# Engineering an antibody Fv against a helix-turn-helix protein

The target was a helix-turn-helix domain-containing protein from Arcobacteraceae.

Target sequence: MSIQDDIETYLNQINQMGYEKILNLNSKQTAQIIGVSASTIEGWRKQGIGVDFIEAGGRILYPKLKIAEFQANRKIKTA

Starting Fv, numbered sequentially along each chain: VH: QVQLQQSGDDLVKPGASVKLSCKASGYTLTSRSSDWIKQRPGQGLEWIGRIVLKSGDAYYNEIFKGKATLTVDISSSTAYIQLSSLSSEDSAVYFCARPRIYYIEFLYWGQGTSVTVSS VL: DIQMTQSPASLSASVGETVTITCRTSGDISNFLAWYQQKQGKSPQLLVYNAKNLLDGVPSRFSGSGSVTQYTLKISSLQPEDFGNYYCQHTSSTTYTFGGGTKVEIK

Co-folded model of the target and the binder:
Amino acid sequence: MSIQDDIETYLNQINQMGYEKILNLNSKQTAQIIGVSASTIEGWRKQGIGVDFIEAGGRILYPKLKIAEFQANRKIKTA
Amino acid sequence: QVQLQQSGDDLVKPGASVKLSCKASGYTLTSRSSDWIKQRPGQGLEWIGRIVLKSGDAYYNEIFKGKATLTVDISSSTAYIQLSSLSSEDSAVYFCARPRIYYIEFLYWGQGTSVTVSS
Amino acid sequence: DIQMTQSPASLSASVGETVTITCRTSGDISNFLAWYQQKQGKSPQLLVYNAKNLLDGVPSRFSGSGSVTQYTLKISSLQPEDFGNYYCQHTSSTTYTFGGGTKVEIK
Repeated sequence: MSIQDDIETYLNQINQMGYEKILNLNSKQTAQIIGVSASTIEGWRKQGIGVDFIEAGGRILYPKLKIAEFQANRKIKTA
Repeated sequence: QVQLQQSGDDLVKPGASVKLSCKASGYTLTSRSSDWIKQRPGQGLEWIGRIVLKSGDAYYNEIFKGKATLTVDISSSTAYIQLSSLSSEDSAVYFCARPRIYYIEFLYWGQGTSVTVSS
Repeated sequence: DIQMTQSPASLSASVGETVTITCRTSGDISNFLAWYQQKQGKSPQLLVYNAKNLLDGVPSRFSGSGSVTQYTLKISSLQPEDFGNYYCQHTSSTTYTFGGGTKVEIK
């Protein structure tokens, strides 16, 4: 399976969690998807690791595609 | 290949300070931070802290605040740790390590620098 | 902070045996767990990340398993080059705590 297939799989899973109509998620939503605390998502960002983000109007948002890419890249064994 | 080359071992007196270096070479484009880990003789691993290479912002394990100071020289791809007010408990091997942004774990490790505090 | 309890502290086994090392956590770390091998006088080397994923080049006799608060590293058909120290580490927060280590000695 290619990395692109894994990314699509995670995108579908994120959509099934109720985020199909949202492109950019906040720290709390991202934390729920990944399985860590919101403070961990923020801390990783400050420390230069974790999910890629954007800044919009003074807010930090995590693009759904980047969340899916993070999940796909930290998993070797995909079904 | 990413390689982390650490400075040579040191023998120092109590109360002194020492500054250790870790120079990166190879394909380091995926590394945005550099970490330091302490291992006392016959003991396990302790995370000291992390420095963000681009900003120079440092984050510390609470027990090393006041003991360790992390800095970076981006132009030479070199990270530093300074250890102050040395005592026998600071005698250890100090490793530098680097994660990759999608792999939070420490993928790249230096060879370690032994610091011996004696007298 | 998440506390890590690694067991056993040491074990001895013959070549060809299967050994299991366990890491227990004080809270759910959602498979954000790594395993490292450290041979005497050397730096640690990453073996397993995200609880179950072998790093490329790691022999298939190593396997990681577990979930939530209990994780295991299994070494099947132990080889002479496998002796050394093994450490787990959680990565589910911004404090990167290591387990206490397990010394594996070959009989």

All structures and binding outcomes came from computed models of the complex, and none was measured.

## Variant 1

VL S30P with VL S93G left predicted affinity about the same, and the starting design remained the parent sequence. Proline lost serine's hydrogen bond to the backbone of target G35. Glycine kept the bond to target W44, which used the binder's main chain and needed no side chain.

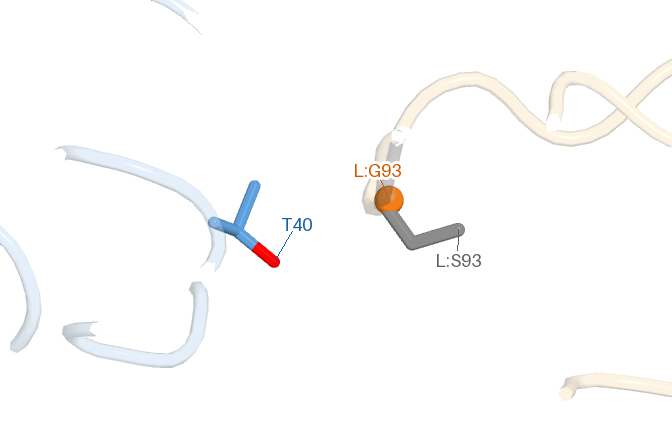
VL S93G near target T40, with the old side chain gray, the new one orange and the target blue. Each close-up shows one of several predicted models, with close polar atoms joined by dashes; a bond that most other predictions lack is treated as absent in the text.

## Variant 2

The swaps VH Y59H, VH I101A and VL T94I were disfavored by the calculation. In the parent sequence, VH Y59 lay against target K46 and Q47, and VL T94 against target G43 and Q47. Disturbing that patch may have been costly, but no reliable model of the new complex emerged.

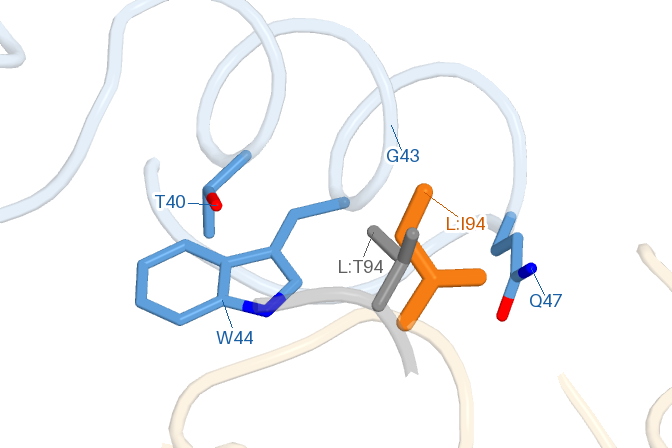
VL T94I beside target T40, G43, W44 and Q47.

## Variant 3

With VH I101K, VH Y103F and VL S92H, predicted affinity increased, and all three entered the parent sequence. VH I101 had made no stable contact, whereas lysine formed a salt bridge with target D52 and a main-chain hydrogen bond with target G50. VL H92 exchanged a bond to target T40 for one to the target G35 backbone and rested on target V36. VH F103 stayed peripheral. Charge pairing plausibly helped, although it was not tested alone.

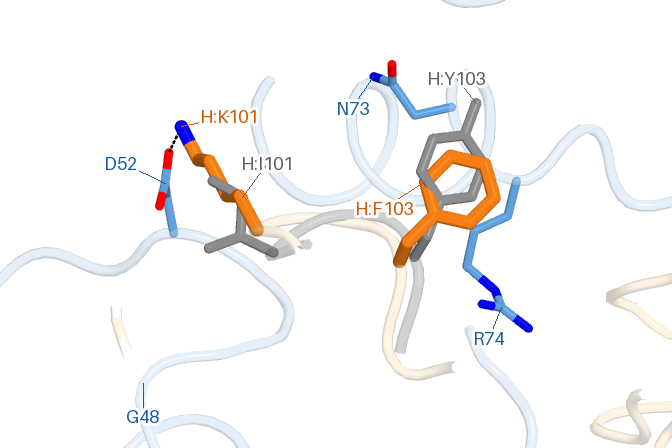
VH I101K and VH Y103F with target G48, D52, N73 and R74.

## Variant 4

VH R32L plus VH I104W was predicted to bind worse. Leucine still touched target G48 but could not replace arginine's salt bridge to target D52. Tryptophan kept target W44 and I49 and reached Q47, while the salt bridges from VH K101 to target D52 and VH E105 to target R74 disappeared. The lost charge pairs probably outweighed any added packing.

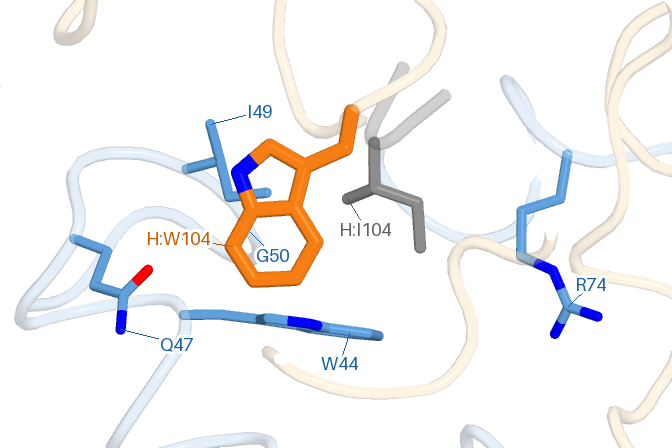
VH I104W among target W44, Q47, I49 and R74.

## Variant 5

The calculation strongly disfavored VH Y59D, VH Y102H and VH F103Y together. The parent sequence had placed VH Y59 against target Q47 and VH Y102 against target F70 and N73. Losing those broad rings may have mattered, but the variant could not be positioned with confidence.

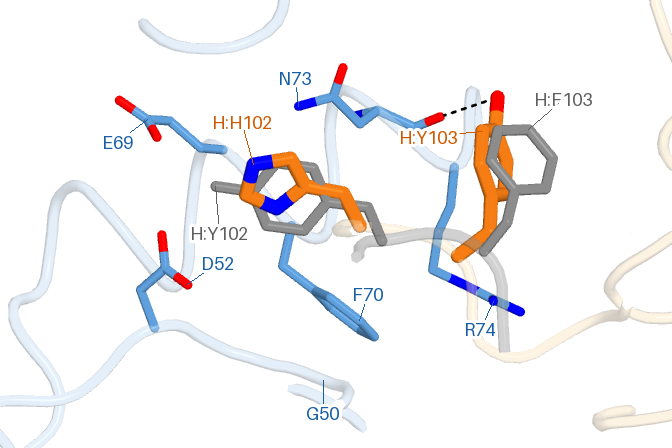
VH Y102H and VH F103Y near target E69, F70, N73 and R74.

## Variant 6

Predicted affinity decreased sharply with VH R32P, VH Y59A and VL F32P. The swaps removed an arginine paired with target D52, a tyrosine lying on target Q47 and a phenylalanine nestled among target I34, V36, W44 and R74. The prolines might also have distorted their loops, though the model was too uncertain to tell.

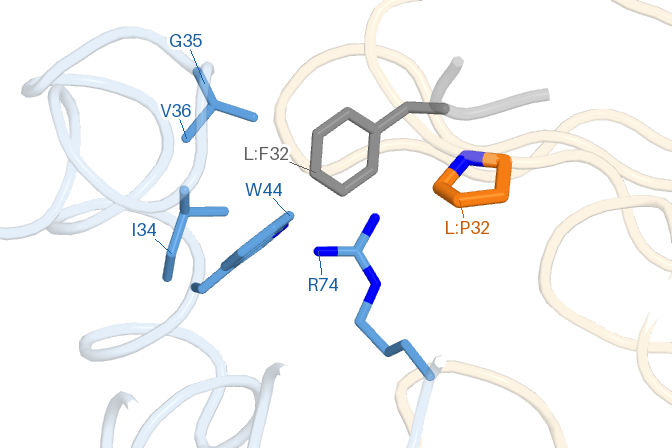
VL F32P beside target I34, V36, W44 and R74.

## Variant 7

VH K101I, VH I104L and VL H92L made little difference to predicted affinity and were not kept. Isoleucine gave up the bonds to target G50 and D52. VH L104 retained target W44 and I49 and met F70 in place of R74, while VL L92 bonded through its backbone to target W44. Gains and losses may have cancelled.

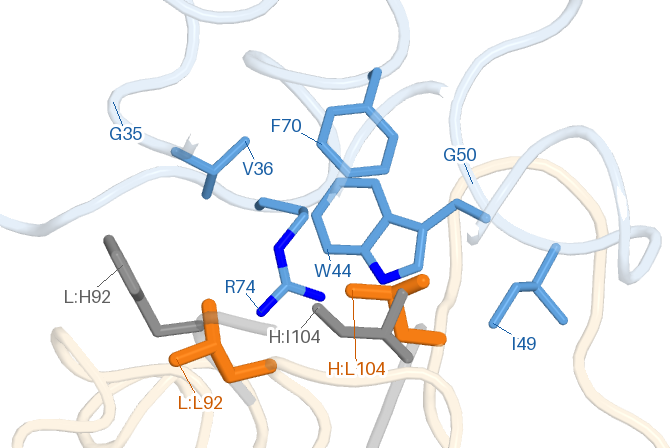
VH I104L and VL H92L with target V36, W44, I49 and F70.

## Variant 8

Combining VH Y102L with VL F32I decreased predicted affinity. Leucine only grazed target F70 and N73, where tyrosine had packed. Isoleucine held target W44 but lost I34, V36 and R74. Both replacements were hydrophobic, suggesting that the reach and flat face of a ring mattered at one or both sites.

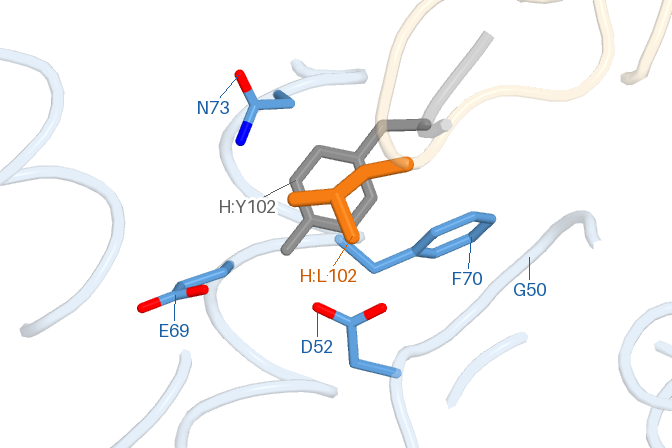
VH Y102L near target G50, D52, E69, F70 and N73.

## Variant 9

VH I104L with VL S93N was predicted to bind better and became the parent sequence. Leucine stayed on target W44 and shifted from target I49 and R74 to F70. VL N93 restored a main-chain hydrogen bond to target W44, and neighboring VL T94 settled against the same residue. A closer fit around this tryptophan was a reasonable explanation, though neither swap was isolated.

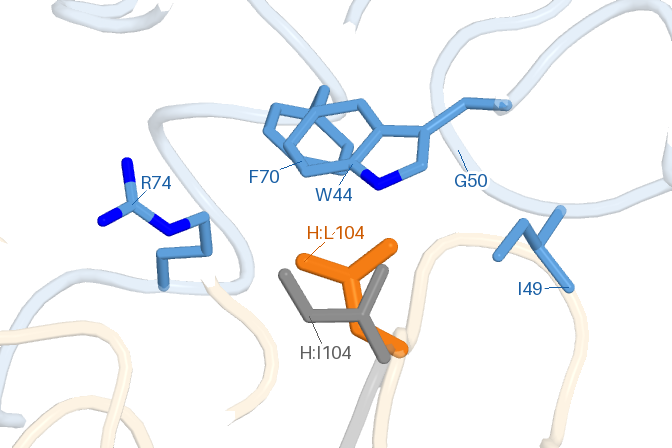
VH I104L among target W44, I49, F70 and R74.

## Variant 10

The pair VL N93I and VL T94W was disfavored by the calculation. Isoleucine lost the backbone bond to target W44. Tryptophan, despite its size, kept only target G43 and Q47 of threonine's partners. Both swaps thus loosened contact with target W44, the likely source of the penalty.

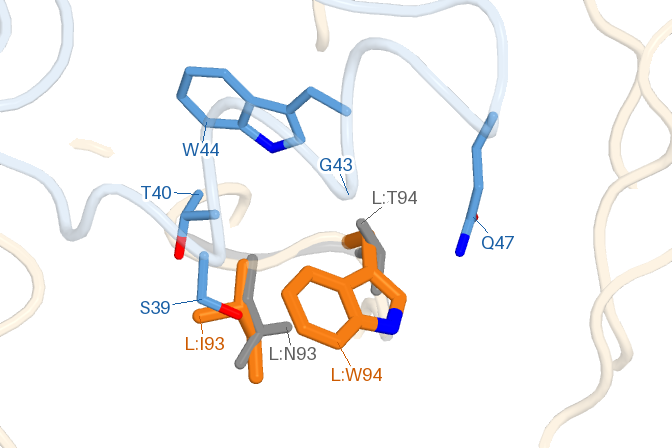
VL N93I and VL T94W beside target T40, G43, W44 and Q47.

## Variant 11

The Fv carrying VH Y59E and VL F32L was predicted to bind much worse. Glutamate gained a hydrogen bond to target Q47, but VH R50 lost its own. Leucine touched target W44 without reaching V36 or R74. As in variant 8, an aliphatic side chain seemed unable to cover the phenylalanine's patch.

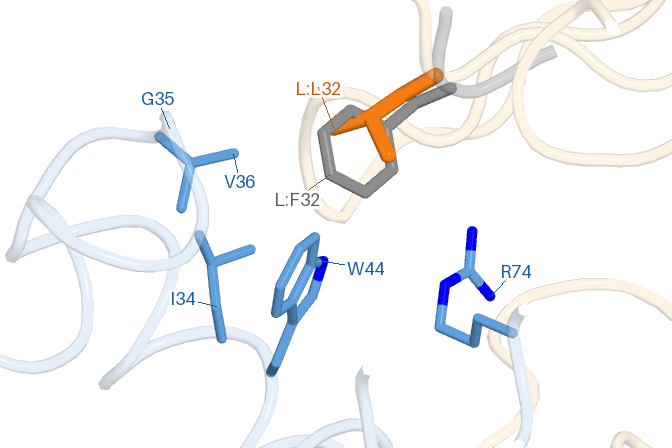
VL F32L with target I34, V36, W44 and R74.

## Variant 12

A large decrease in predicted affinity followed VH L104V and VL F32N. Valine preserved contact with target W44 and F70 and added I49. Asparagine bonded to the target G35 backbone but abandoned the packing on target V36, W44 and R74, and VL N50 also let go of target R74. A polar bond appeared to be poor compensation for the buried ring.

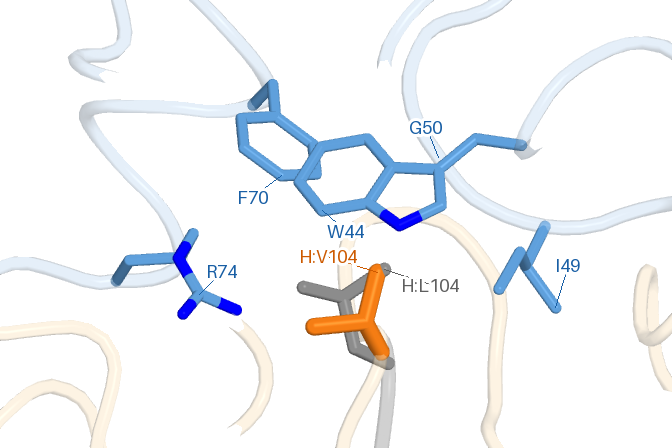
VH L104V among target W44, I49, F70 and R74.

## Variant 13

The calculation favored VH R32K, VH L107V and VL K52D, which were carried forward. VL K52 had rested on target I76, whereas aspartate formed a salt bridge with adjacent target K77. This charge reversal may have turned repulsion into attraction, although its share of the gain was unknown. VH K32 preserved the contact with target G48 and the bridge to D52, and VH V107 made no steady contact.

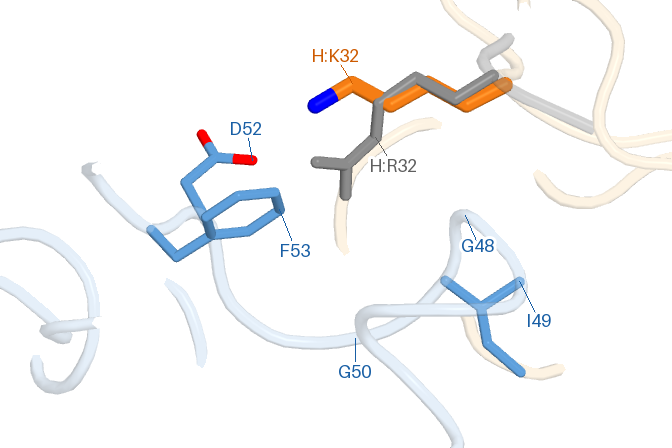
VH R32K near target G48, G50 and D52.

## Variant 14

With VH L104Y, VL Y49W and VL H92G, predicted affinity decreased greatly. Tyrosine kept target W44 and I49 but lost F70 and R74. In the framework, VL W49 spread across target R74, K75 and K77, while VL N53 lost its bond to the target R74 backbone. VL position 92 was marginal before and after. The larger rings may have displaced their neighbors.

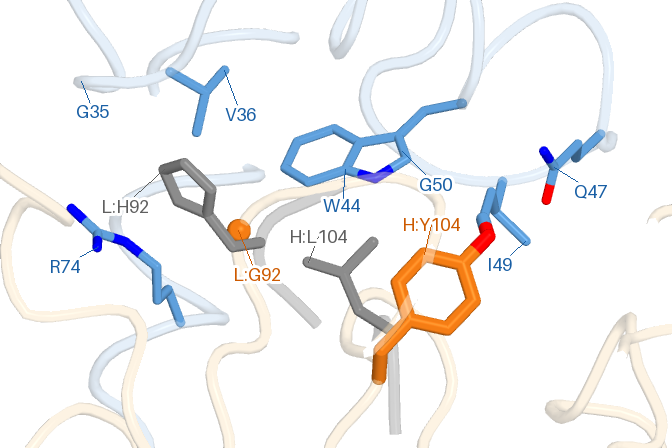
VH L104Y and VL H92G with target V36, W44, I49 and R74.

## Variant 15

VH Y102G together with VL Y49W was strongly disfavored by the calculation. VH Y102 had hydrogen-bonded to target E69 and packed against E69 and N73, which glycine could not do. VL W49 kept target R74 and added N73. The missing tyrosine and a more flexible loop offered an explanation, but the tryptophan, also present in variant 14, could have contributed.

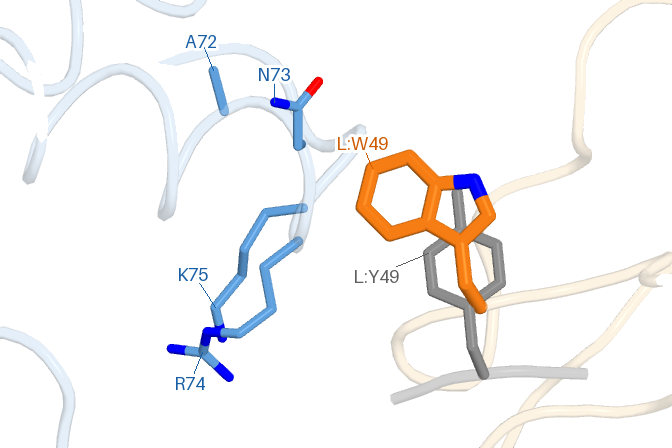
VL Y49W beside target A72, N73, R74 and K75.

## Variant 16

Predicted affinity increased with VH V52N and VH P99L, and both were kept. Asparagine retained valine's contact with target Q47 and added a hydrogen bond to the target K46 backbone, which VH Y59 also engaged again. Leucine packed against target I49, which proline had only brushed. Either the polar or the hydrophobic addition could have accounted for the gain.

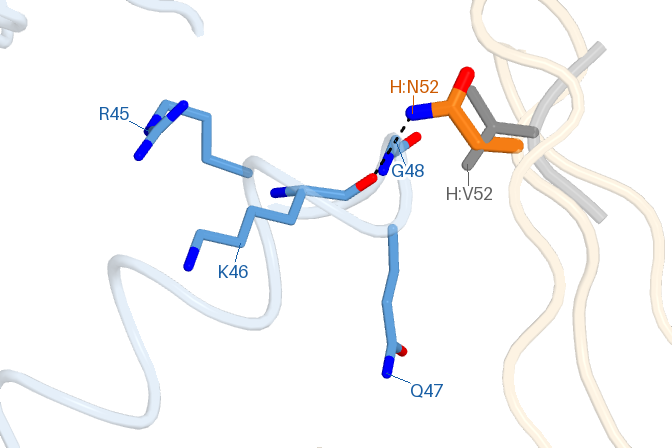
VH V52N near target R45, K46, Q47 and G48.

## The resulting design

Variant 16 was the best overall, combining the swaps of variants 3, 9, 13 and 16. It was predicted to bind far better than the starting Fv, and its interface was modelled with confidence.

Final sequence: VH: QVQLQQSGDDLVKPGASVKLSCKASGYTLTSKSSDWIKQRPGQGLEWIGRINLKSGDAYYNEIFKGKATLTVDISSSTAYIQLSSLSSEDSAVYFCARLRKYFLEFVYWGQGTSVTVSS VL: DIQMTQSPASLSASVGETVTITCRTSGDISNFLAWYQQKQGKSPQLLVYNADNLLDGVPSRFSGSGSVTQYTLKISSLQPEDFGNYYCQHTHNTTYTFGGGTKVEIK

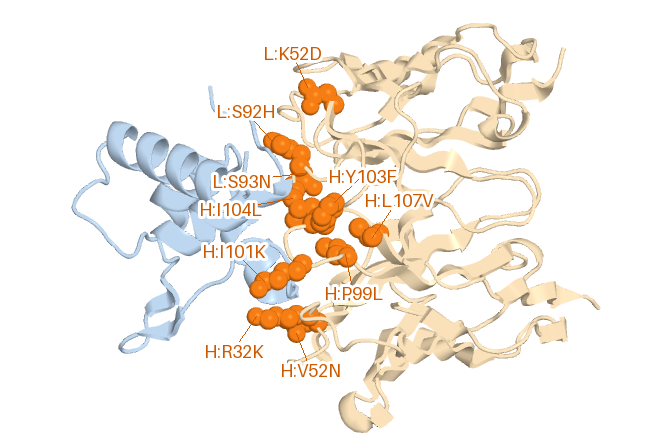
The final complex, with the target pale blue, the binder pale orange and side chains that differ from the start as orange spheres.

## What the target wanted from a binder

The predictions favored hydrophobic cover around target W44. Phenylalanine at VL 32 spanned target I34, V36 and W44, leucine at VH 104 reached target W44, I49, F70 and R74, and leucine at VH 99 met target I49. VL N93 and the small VL T94 lined the edge.

Around this center, the favored designs offered tyrosines and polar partners: VH R50, N52 and Y59 for target K46 and Q47, VH Y102 for target E69 and N73, and VH E105 with VL Y49 and N53 for target R74. Positive side chains at VH 32 and 101 and a negative one at VL 52 accompanied predicted gains, although their salt bridges did not persist in the final model.

The calculation disfavored every variant that replaced VL F32, VH Y59 or VH Y102, put a large aromatic at VH 104, or enlarged VL Y49 or T94. Because these swaps always came with others, they were patterns to avoid rather than separately established causes.